Scientist: The target is a peptidase C39-like domain-containing protein, possibly just one domain of it, and the binder is a nanobody.

Target sequence: MFAKATILISALLSATLAYPLFKQCDSAWGNNQLGTSSVTICKAGCLMSSMSMIINDCHKTIDGKASNPGTLNAWLRGHGGYVSGDLFVWGSVAPFGLSFVGFSSNDADIKNHFNQGHAVILNVNKGGHYVLMTGHSSSGYNAEVVKAGIYKRPAGCSSVLATVQSEAFLE

Starting nanobody: QVQLVESGGGLVQSGDSLRLSCTASGRISSFQNVGWYRQAPGKRRELVADIYVDGNTLYADSVKGRFTISRDNTKDTVYLQMNSLKPEDTAVYYCNAGTSAYPRQYWGKGTQVTVSS

Computed backbone of the complex, before any changes:
């Protein structure tokens, strides 16, 4: 039985997470009422929409349907996902296998969680916006980060950190 | 329009305690989070502590174990209990309230805390 030789190509990839992209204002859900408030998903649903992308990426269904801003919003309304109409409850998505780790305002701690493969939602632009963290550099982020909310993800999510793989060919 | 009014600042000695109060003109429970930032001369404004509508809290590393944030919805007030104060805690402390649904924030005018050595 001959030894197999395998050529390994070492690739040094930036740490990134590639989530499905859902537009807040998509006609399929954008005009739906956000929670029980007077505003729509299009107008004010960026945090909830970001959560729907994370849930979709981890292949978790919502009442048998794919996760998107429409299906998640409807589910949250019936499962304690909002307070005061449209204020998202960070722990409410635990049934989808997303364990809320907590918040951090320390840049190194945030990057460390991201590098572990946790889902990280950044609060940016003077605290006025929420965005998914998809990567970082040693010099920081593209926008000023105030704090982050962090989730440990379940097994089986599509978006994972790039890994460097090395194999050597044996003669 | 919501207004946030800070009180409780002052001049104290190293090792002393102070309690800051932030009272909202509207319902404090209508915000996703209410918290405290501080800014010392020549430095960036930094988050000190934050309390969320669901009870979750966040503390800057420099204040963990010394500061405690709490909320009283019946008085529409958020408190920052500051124990074991150090000269490095000298700053103007600002109350901030935010939402998860809008890119909207409200700021108080600030209260000075000065800790002498």
């Amino acid at each position: 039985m001959f030894a197999k030789a395998t050529i390994l190509i070492s690739a040094l990839l930036s740490a990134t997470l590639a989530y499905p992209l859902f537009k807040q204002c998509d006609s399929a859900w954008g005009n739906n009422q956000l929670g029980t408030s007077s505003v729509t998903i299009c107008k004010a649903g960026c945090l909830m929409s970001s959560m729907s992308m994370i849930i979709n990426d981890c292949h978790k269904t919502i009442d048998g349907k794919a996760s998107n801003p429409g299906t998640l919003n409807a589910w949250l309304r019936g499962h304690g996902g909002y307070v005061s109409g449209d204020l998202f409850v960070w722990g409410s998505v635990a049934p989808f296998g997303l364990s809320f780790v907590g918040f951090s305002s320390n840049d190194a701690d945030i990057k460390n969680h991201f590098n572990q493969g946790h889902a990280v939602i950044l609060n940016v632009n003077k605290g006025g916006h929420y965005v998914l963290m998809t990567g970082h550099s040693s010099s920081g982020y593209n926008a000023e980060v105030v704090k982050a909310g962090i989730y440990k993800r379940p097994a089986g999510c599509s978006s994972v950190l790039a890994t460097v793989q090395s194999e050597a060919f044996l003669e | 329009q919501v207004q946030l009014v800070e009180s409780g600042g002052g001049l104290v000695q190293s090792g002393d305690s102070l309690r800051l109060s932030c009272t909202a003109s509207g319902r404090i429970s209508s915000f996703q989070n209410v918290g405290w930032y501080r800014q010392a001369p020549g430095k960036r404004r930094e988050l000190v502590a934050d309390i969320y509508v669901d009870g979750n809290t966040l503390y800057a590393d420099s204040v963990k174990g010394r500061f405690t944030i709490s909320r009283d919805n019946t008085k529409d007030t958020v408190y920052l209990q500051m124990n074991s104060l150090k000269p490095e805690d000298t700053a103007v402390y600002y109350c901030n309230a935010g939402t998860s649904a809008y890119p909207r924030q409200y700021w108080g005018k600030g209260t000075q805390v000065t800790v002498s050595s």

What is the site like?

Colleague: It spans helices, strands and loops, including the target's hydrophobic L87, F103 and V146 and its charged K147. Numbering runs sequentially along each chain, without an antibody scheme. All structures and binding outcomes here are computed predictions, not measurements. Each round is compared with the reference, the best design so far.

Scientist: What do S30L and N33L do in CDR1?

Colleague: S30 grazes the target's S84 and L87, and N33 its Y130 and K147. The predicted effect is strongly negative, with no reliable placement of the nanobody. Leucine may be too bulky or nonpolar at one or both positions.

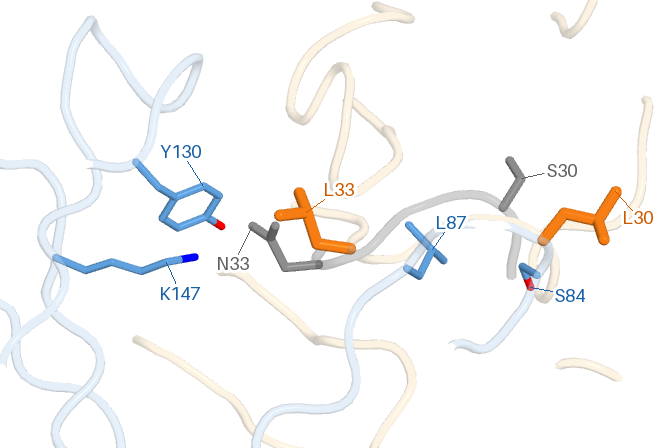
S30L and N33L beside target S84, L87, Y130 and K147, with old side chains gray, new ones orange and target residues blue. The close-ups each come from a single predicted structure, whose polar contacts are dashed; a bond that most other predictions lack is treated as absent in the text.

Scientist: And S30R with Y52R?

Colleague: S30 has only those light contacts, while Y52 in CDR2 rests against target F103 and hydrogen-bonds to target K147. The pair has a large negative predicted effect, leaving the pose uncertain. Arginine at 52 would replace an aromatic contact with positive charge near a lysine, a plausible cause.

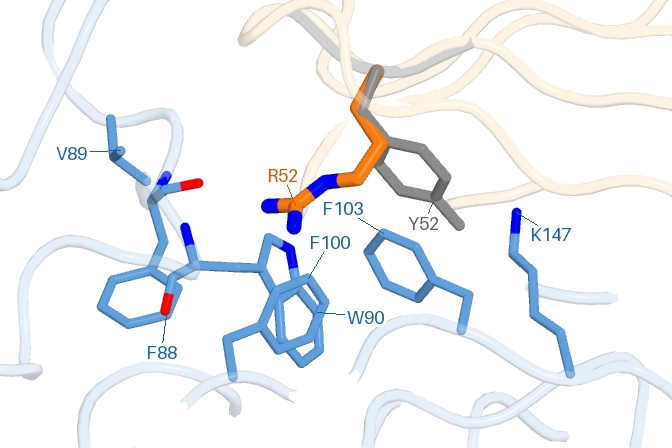
Y52R laid onto the earlier pose, near target W90, F103 and K147.

Scientist: What about S100D and A101H in CDR3?

Colleague: S100 sits loosely among the target's A44, L47, D86, L87, F88 and Y130, and A101 lies against its A44. The predicted effect is positive, so this becomes the reference. D100 settles against target L47 and L87 and hydrogen-bonds to the target's F88 backbone, while H101 keeps the A44 contact. Aspartate may anchor the loop, though histidine could contribute too.

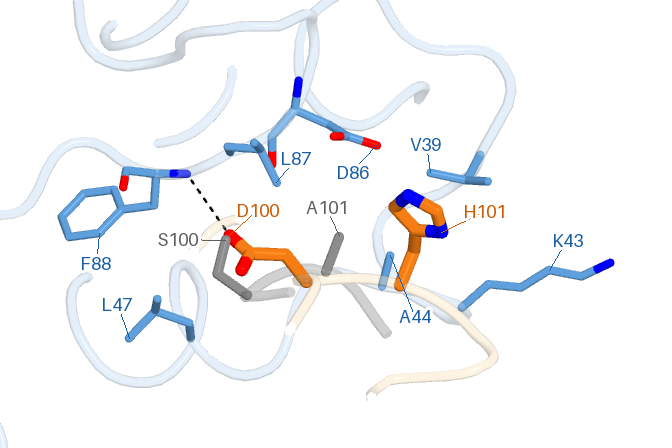
S100D and A101H with target A44, L47, L87 and F88.

Scientist: How do Q32D and Y52F fare?

Colleague: Q32 in CDR1 hydrogen-bonds to the target's F88 backbone; Y52 meets its W90 and F103 and bonds to its K147. The predicted effect is sharply negative. F52 lies against F103 and K147, but D32 only brushes target L87 and Y130, and the binder's D100 also loses its F88 bond. Losing both backbone bonds may be the cost, though neither substitution is isolated.

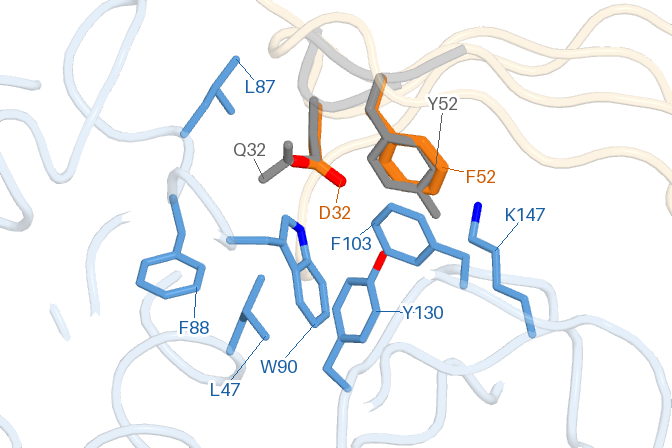
Q32D and Y52F with target L87, F88, F103 and K147.

Scientist: What happens with D50T and L58D in CDR2?

Colleague: D50 forms a salt bridge with target K147, and L58 nestles against the target's F103, S104, S105 and K147. This round's predicted effect is heavily negative, and no dependable complex emerges. Removing a charge pair and its hydrophobic neighbor together probably undermines this patch.

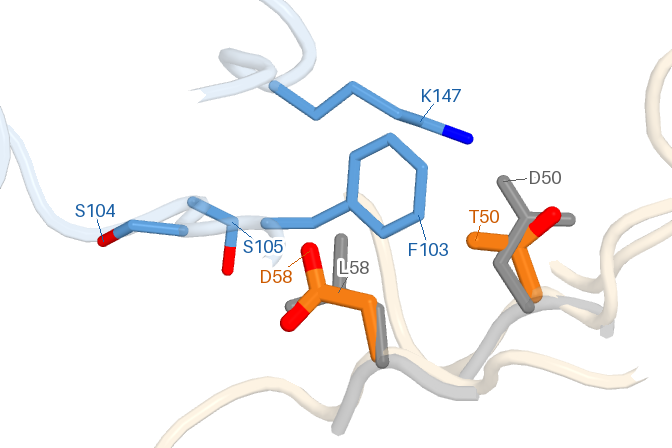
D50T and L58D with target F103, S104, S105 and K147.

Scientist: And N33E with N56F?

Colleague: N33 lightly touches target Y130 and K147, and N56 in CDR2 leans on target F103. The predicted effect is negative. Yet E33 hydrogen-bonds to Y130 and forms a salt bridge with K147, F56 reaches target F100 as well as F103, and packing grows elsewhere. The binder's D100 loses its bond to the target's F88 backbone, which may outweigh those gains.

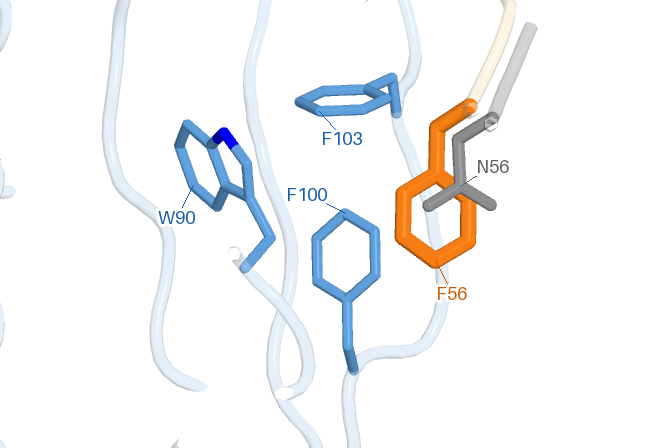
N56F with target W90, F100 and F103.

Scientist: What comes of N33G and D54Y?

Colleague: N33 has the same faint contacts, and D54 in CDR2 skims target V89 and W90. A large negative effect is predicted, without a settled pose. Such light contacts explain little; glycine might loosen CDR1, or tyrosine might crowd the target.

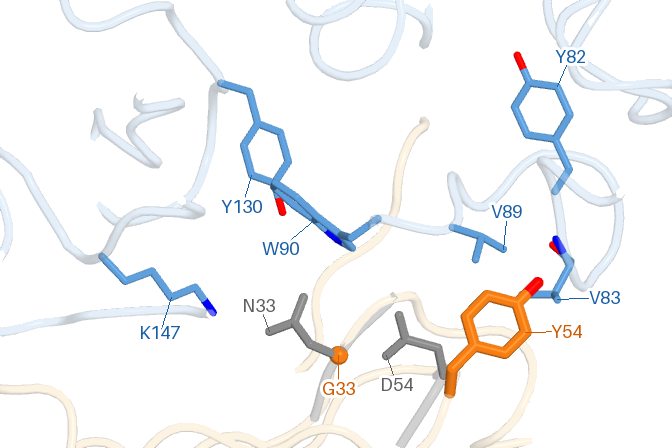
N33G and D54Y laid onto the earlier pose, near target V89, W90, Y130 and K147.

Scientist: How about F31M and Y102R?

Colleague: F31 in CDR1 just reaches target L87, and Y102 in CDR3 just reaches target K43. Here the predicted effect is positive, and both substitutions join the reference. M31 remains peripheral, while R102 hydrogen-bonds to the target's G127 backbone. The binder's P103 gains contact with target N123 and Y130, and its Q32 with target L87, although framework L47 leaves target K147. CDR3 may be better seated, but the credit cannot be divided.

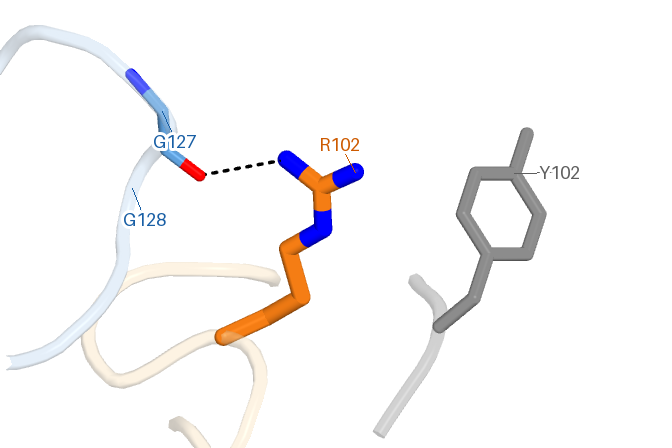
Y102R near target G127 and G128, with the old binder laid onto the new pose.

Scientist: What do N56D and D100S do?

Colleague: N56 rests on target F103; D100 contacts the target's L47 and L87 and bonds to its F88 backbone. Their predicted effect is strongly negative. D56 keeps the F103 contact, but S100 only grazes target A44, C46 and D86, and the binder's P103 leaves target N123 and Y130. That fits aspartate anchoring CDR3, though the new charge at 56 may also hurt.

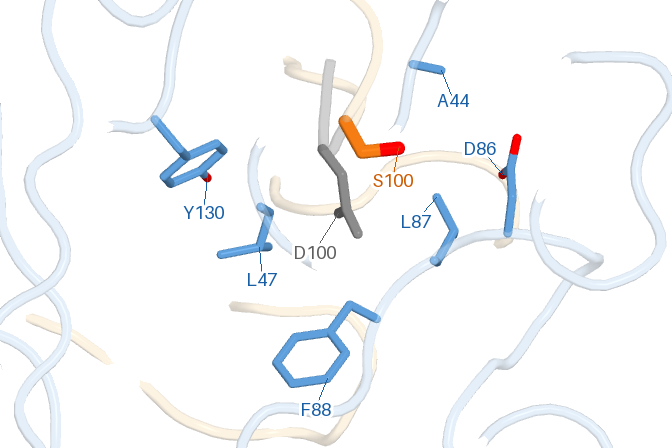
D100S with target A44, L47, L87 and F88.

Scientist: And V53W with D54Y?

Colleague: In CDR2, V53 sits against target V83, and D54 brushes target V89 and W90. The predicted effect is negative by a wide margin, with no trustworthy pose. Two large rings may not fit here. Both variants containing D54Y fare badly, but neither tests it alone.

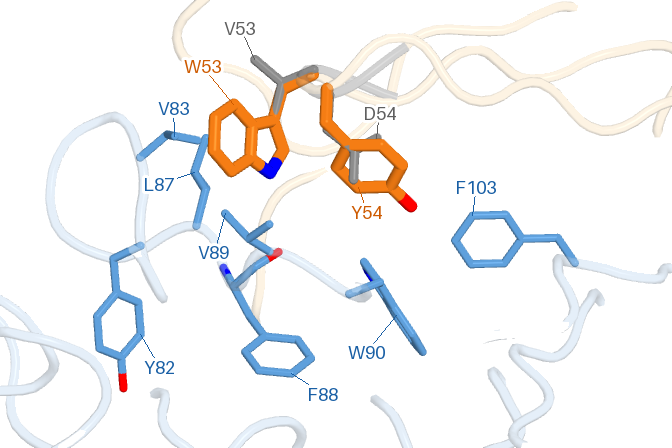
V53W and D54Y laid onto the earlier pose, near target V83, V89 and W90.

Scientist: What about T57S and Y59G?

Colleague: These CDR2 residues make glancing contact, T57 with target F103 and Y59 with target S105. The predicted effect is about neutral, so the reference stays. S57 still grazes F103, G59 has no consistent partner, and framework L47 regains target K147. Neither original side chain seems to carry much of the interface.

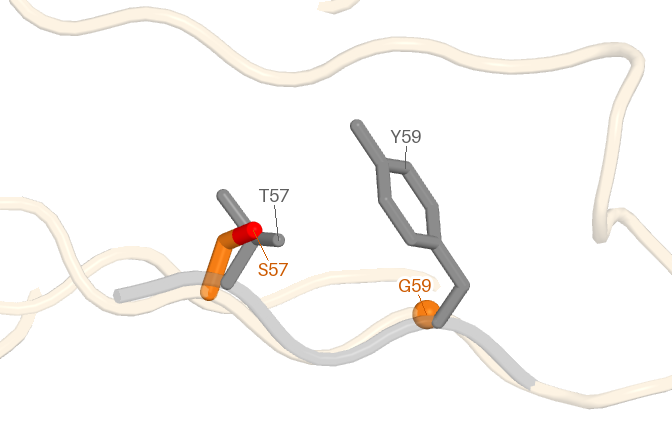
T57S and Y59G, with no target residue close enough to be drawn.

Scientist: How do D50K and R104E turn out?

Colleague: D50 pairs with target K147. R104 in CDR3 hydrogen-bonds to the target's N123, N125 and V124 backbone, and lies along its V146. Reversing both charges has a large negative predicted effect, and the placement becomes uncertain. K50 probably repels K147, while glutamate cannot replace arginine as a hydrogen-bond donor.

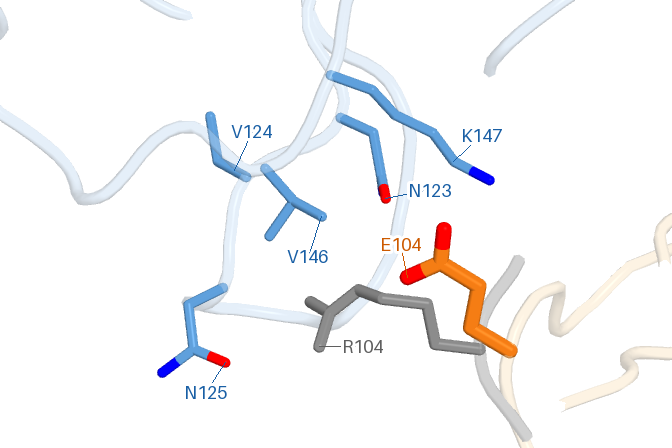
R104E laid onto the earlier pose, near target N123, V124, N125 and V146.

Scientist: And L58Q with R104F?

Colleague: L58 covers the target's F103 to S105 and K147, while R104 holds the bonds just described. The predicted effect is severely negative, with no convincing complex. Phenylalanine cannot make those bonds, and glutamine brings polarity to a packing position; either could be responsible.

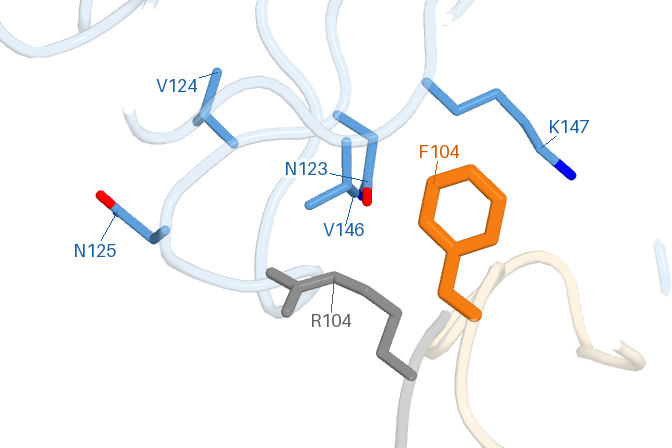
R104F with target N123, V124, N125 and V146.

Scientist: What happens with Y52F and T57I?

Colleague: Y52 contacts target F103 and hydrogen-bonds to target K147, while T57 hardly reaches F103. A positive effect is predicted, and this becomes the reference. F52 keeps F103, and I57 has no lasting target contact. The binder's D54 gains a bond to the target's W90 backbone, while its Q32 loses packing against target L87. The tyrosine hydroxyl looks dispensable, which points to Q32D in the earlier Y52F round. The contacts do not clearly explain the gain.

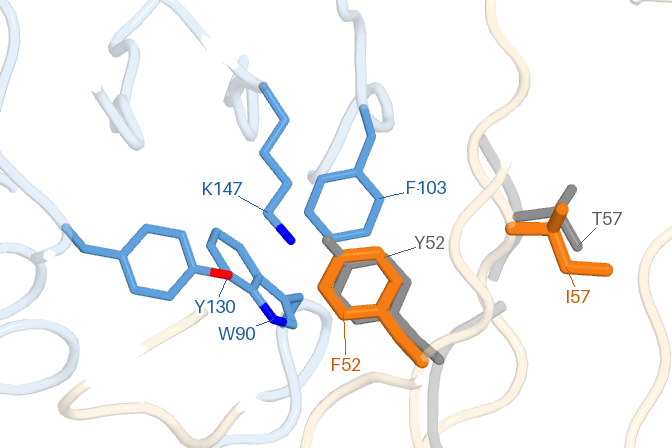
Y52F and T57I with target W90, F103, Y130 and K147.

Scientist: What about F52Y with L58Q?

Colleague: Both old residues lie against target F103, and L58 also meets the target's S104, S105 and K147. The predicted effect is strongly negative. Y52 recovers its K147 bond, but Q58 retains only F103. Framework R44 and D61 lose their bonds to target E144 and N106, as does the binder's H101 to target H129. Every variant replacing L58 fares badly, suggesting that leucine helps seat this face.

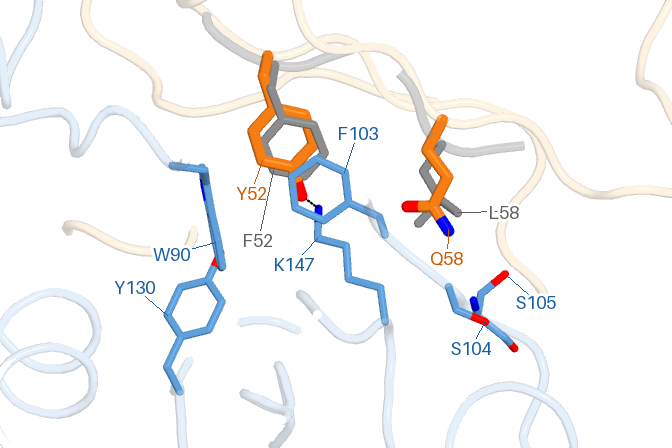
F52Y and L58Q with target F103, S104, S105 and K147.

Scientist: How do S29M and D100F fare?

Colleague: S29 in CDR1 bonds through its backbone to target S84; D100 touches the target's L47 and bonds to its F88 backbone. Together they have a large negative predicted effect. M29 keeps its bond, and the new phenylalanine contacts target A44, L47, L87 and Y130. However, position 100 no longer bonds to F88, and the binder's H101 loses target K43 and A44. Hydrophobic bulk apparently cannot replace the polar anchor.

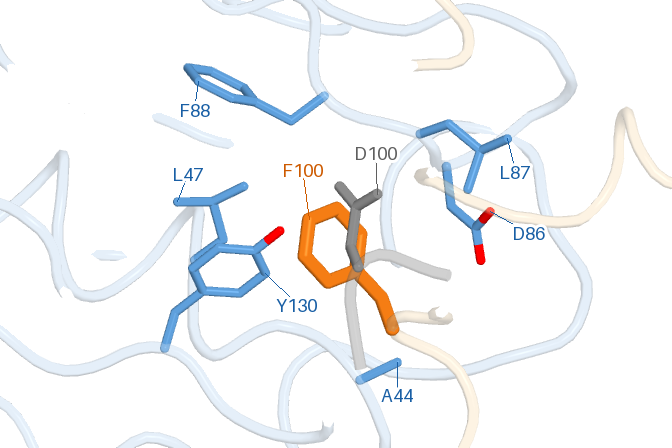
D100F with target A44, L47, L87, F88 and Y130.

Scientist: And D50W with D100K?

Colleague: D50 makes the salt bridge to target K147, and D100 engages the target's L47 and F88 backbone. The predicted effect is deeply negative, and the pose is unresolved. Both carboxylates give way to larger side chains that probably cannot serve the same partners.

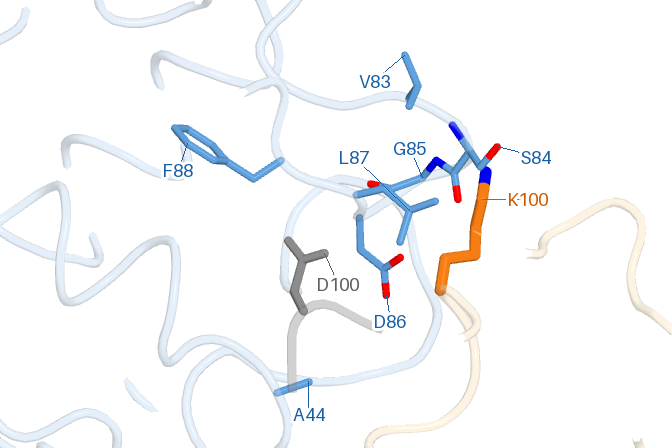
D100K laid onto the earlier pose, near target A44, D86, L87 and F88.

Scientist: Which design is best overall?

Colleague: The one carrying F31M, Y52F, T57I, S100D, A101H and Y102R. Its predicted improvement over the start is large, and its interface is modelled with confidence.

Final nanobody: QVQLVESGGGLVQSGDSLRLSCTASGRISSMQNVGWYRQAPGKRRELVADIFVDGNILYADSVKGRFTISRDNTKDTVYLQMNSLKPEDTAVYYCNAGTDHRPRQYWGKGTQVTVSS

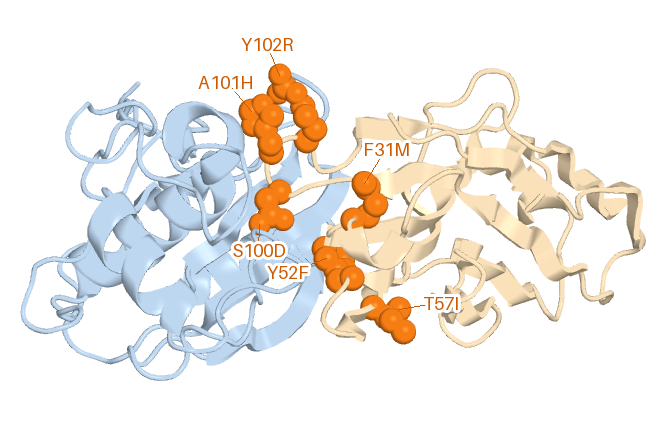
The whole final complex, with the target pale blue, the binder pale orange and side chains that differ from the start as orange spheres.

Scientist: So what does this target want from a binder?

Colleague: Substitutions come in pairs here, so individual preferences are inferences. In CDR3, the predictions favor aspartate at 100, bonding to the target's F88 backbone alongside Q32 from CDR1. They favor arginine at 104 as a donor to target N123 through N125, with the binder's H101, R102 and P103 gathered around target H129.

In CDR2, they favor aspartate at 50 opposite target K147, with an aromatic ring at 52 and leucine at 58 against target F103. Binder positions 57 and 59 appear tolerant.

The predictions disfavor positive charge at 50, 52 or 100, polar replacements at 58, and large rings at 53 and 54. They also argue against adding contacts at the expense of the bonds to the target's F88 backbone.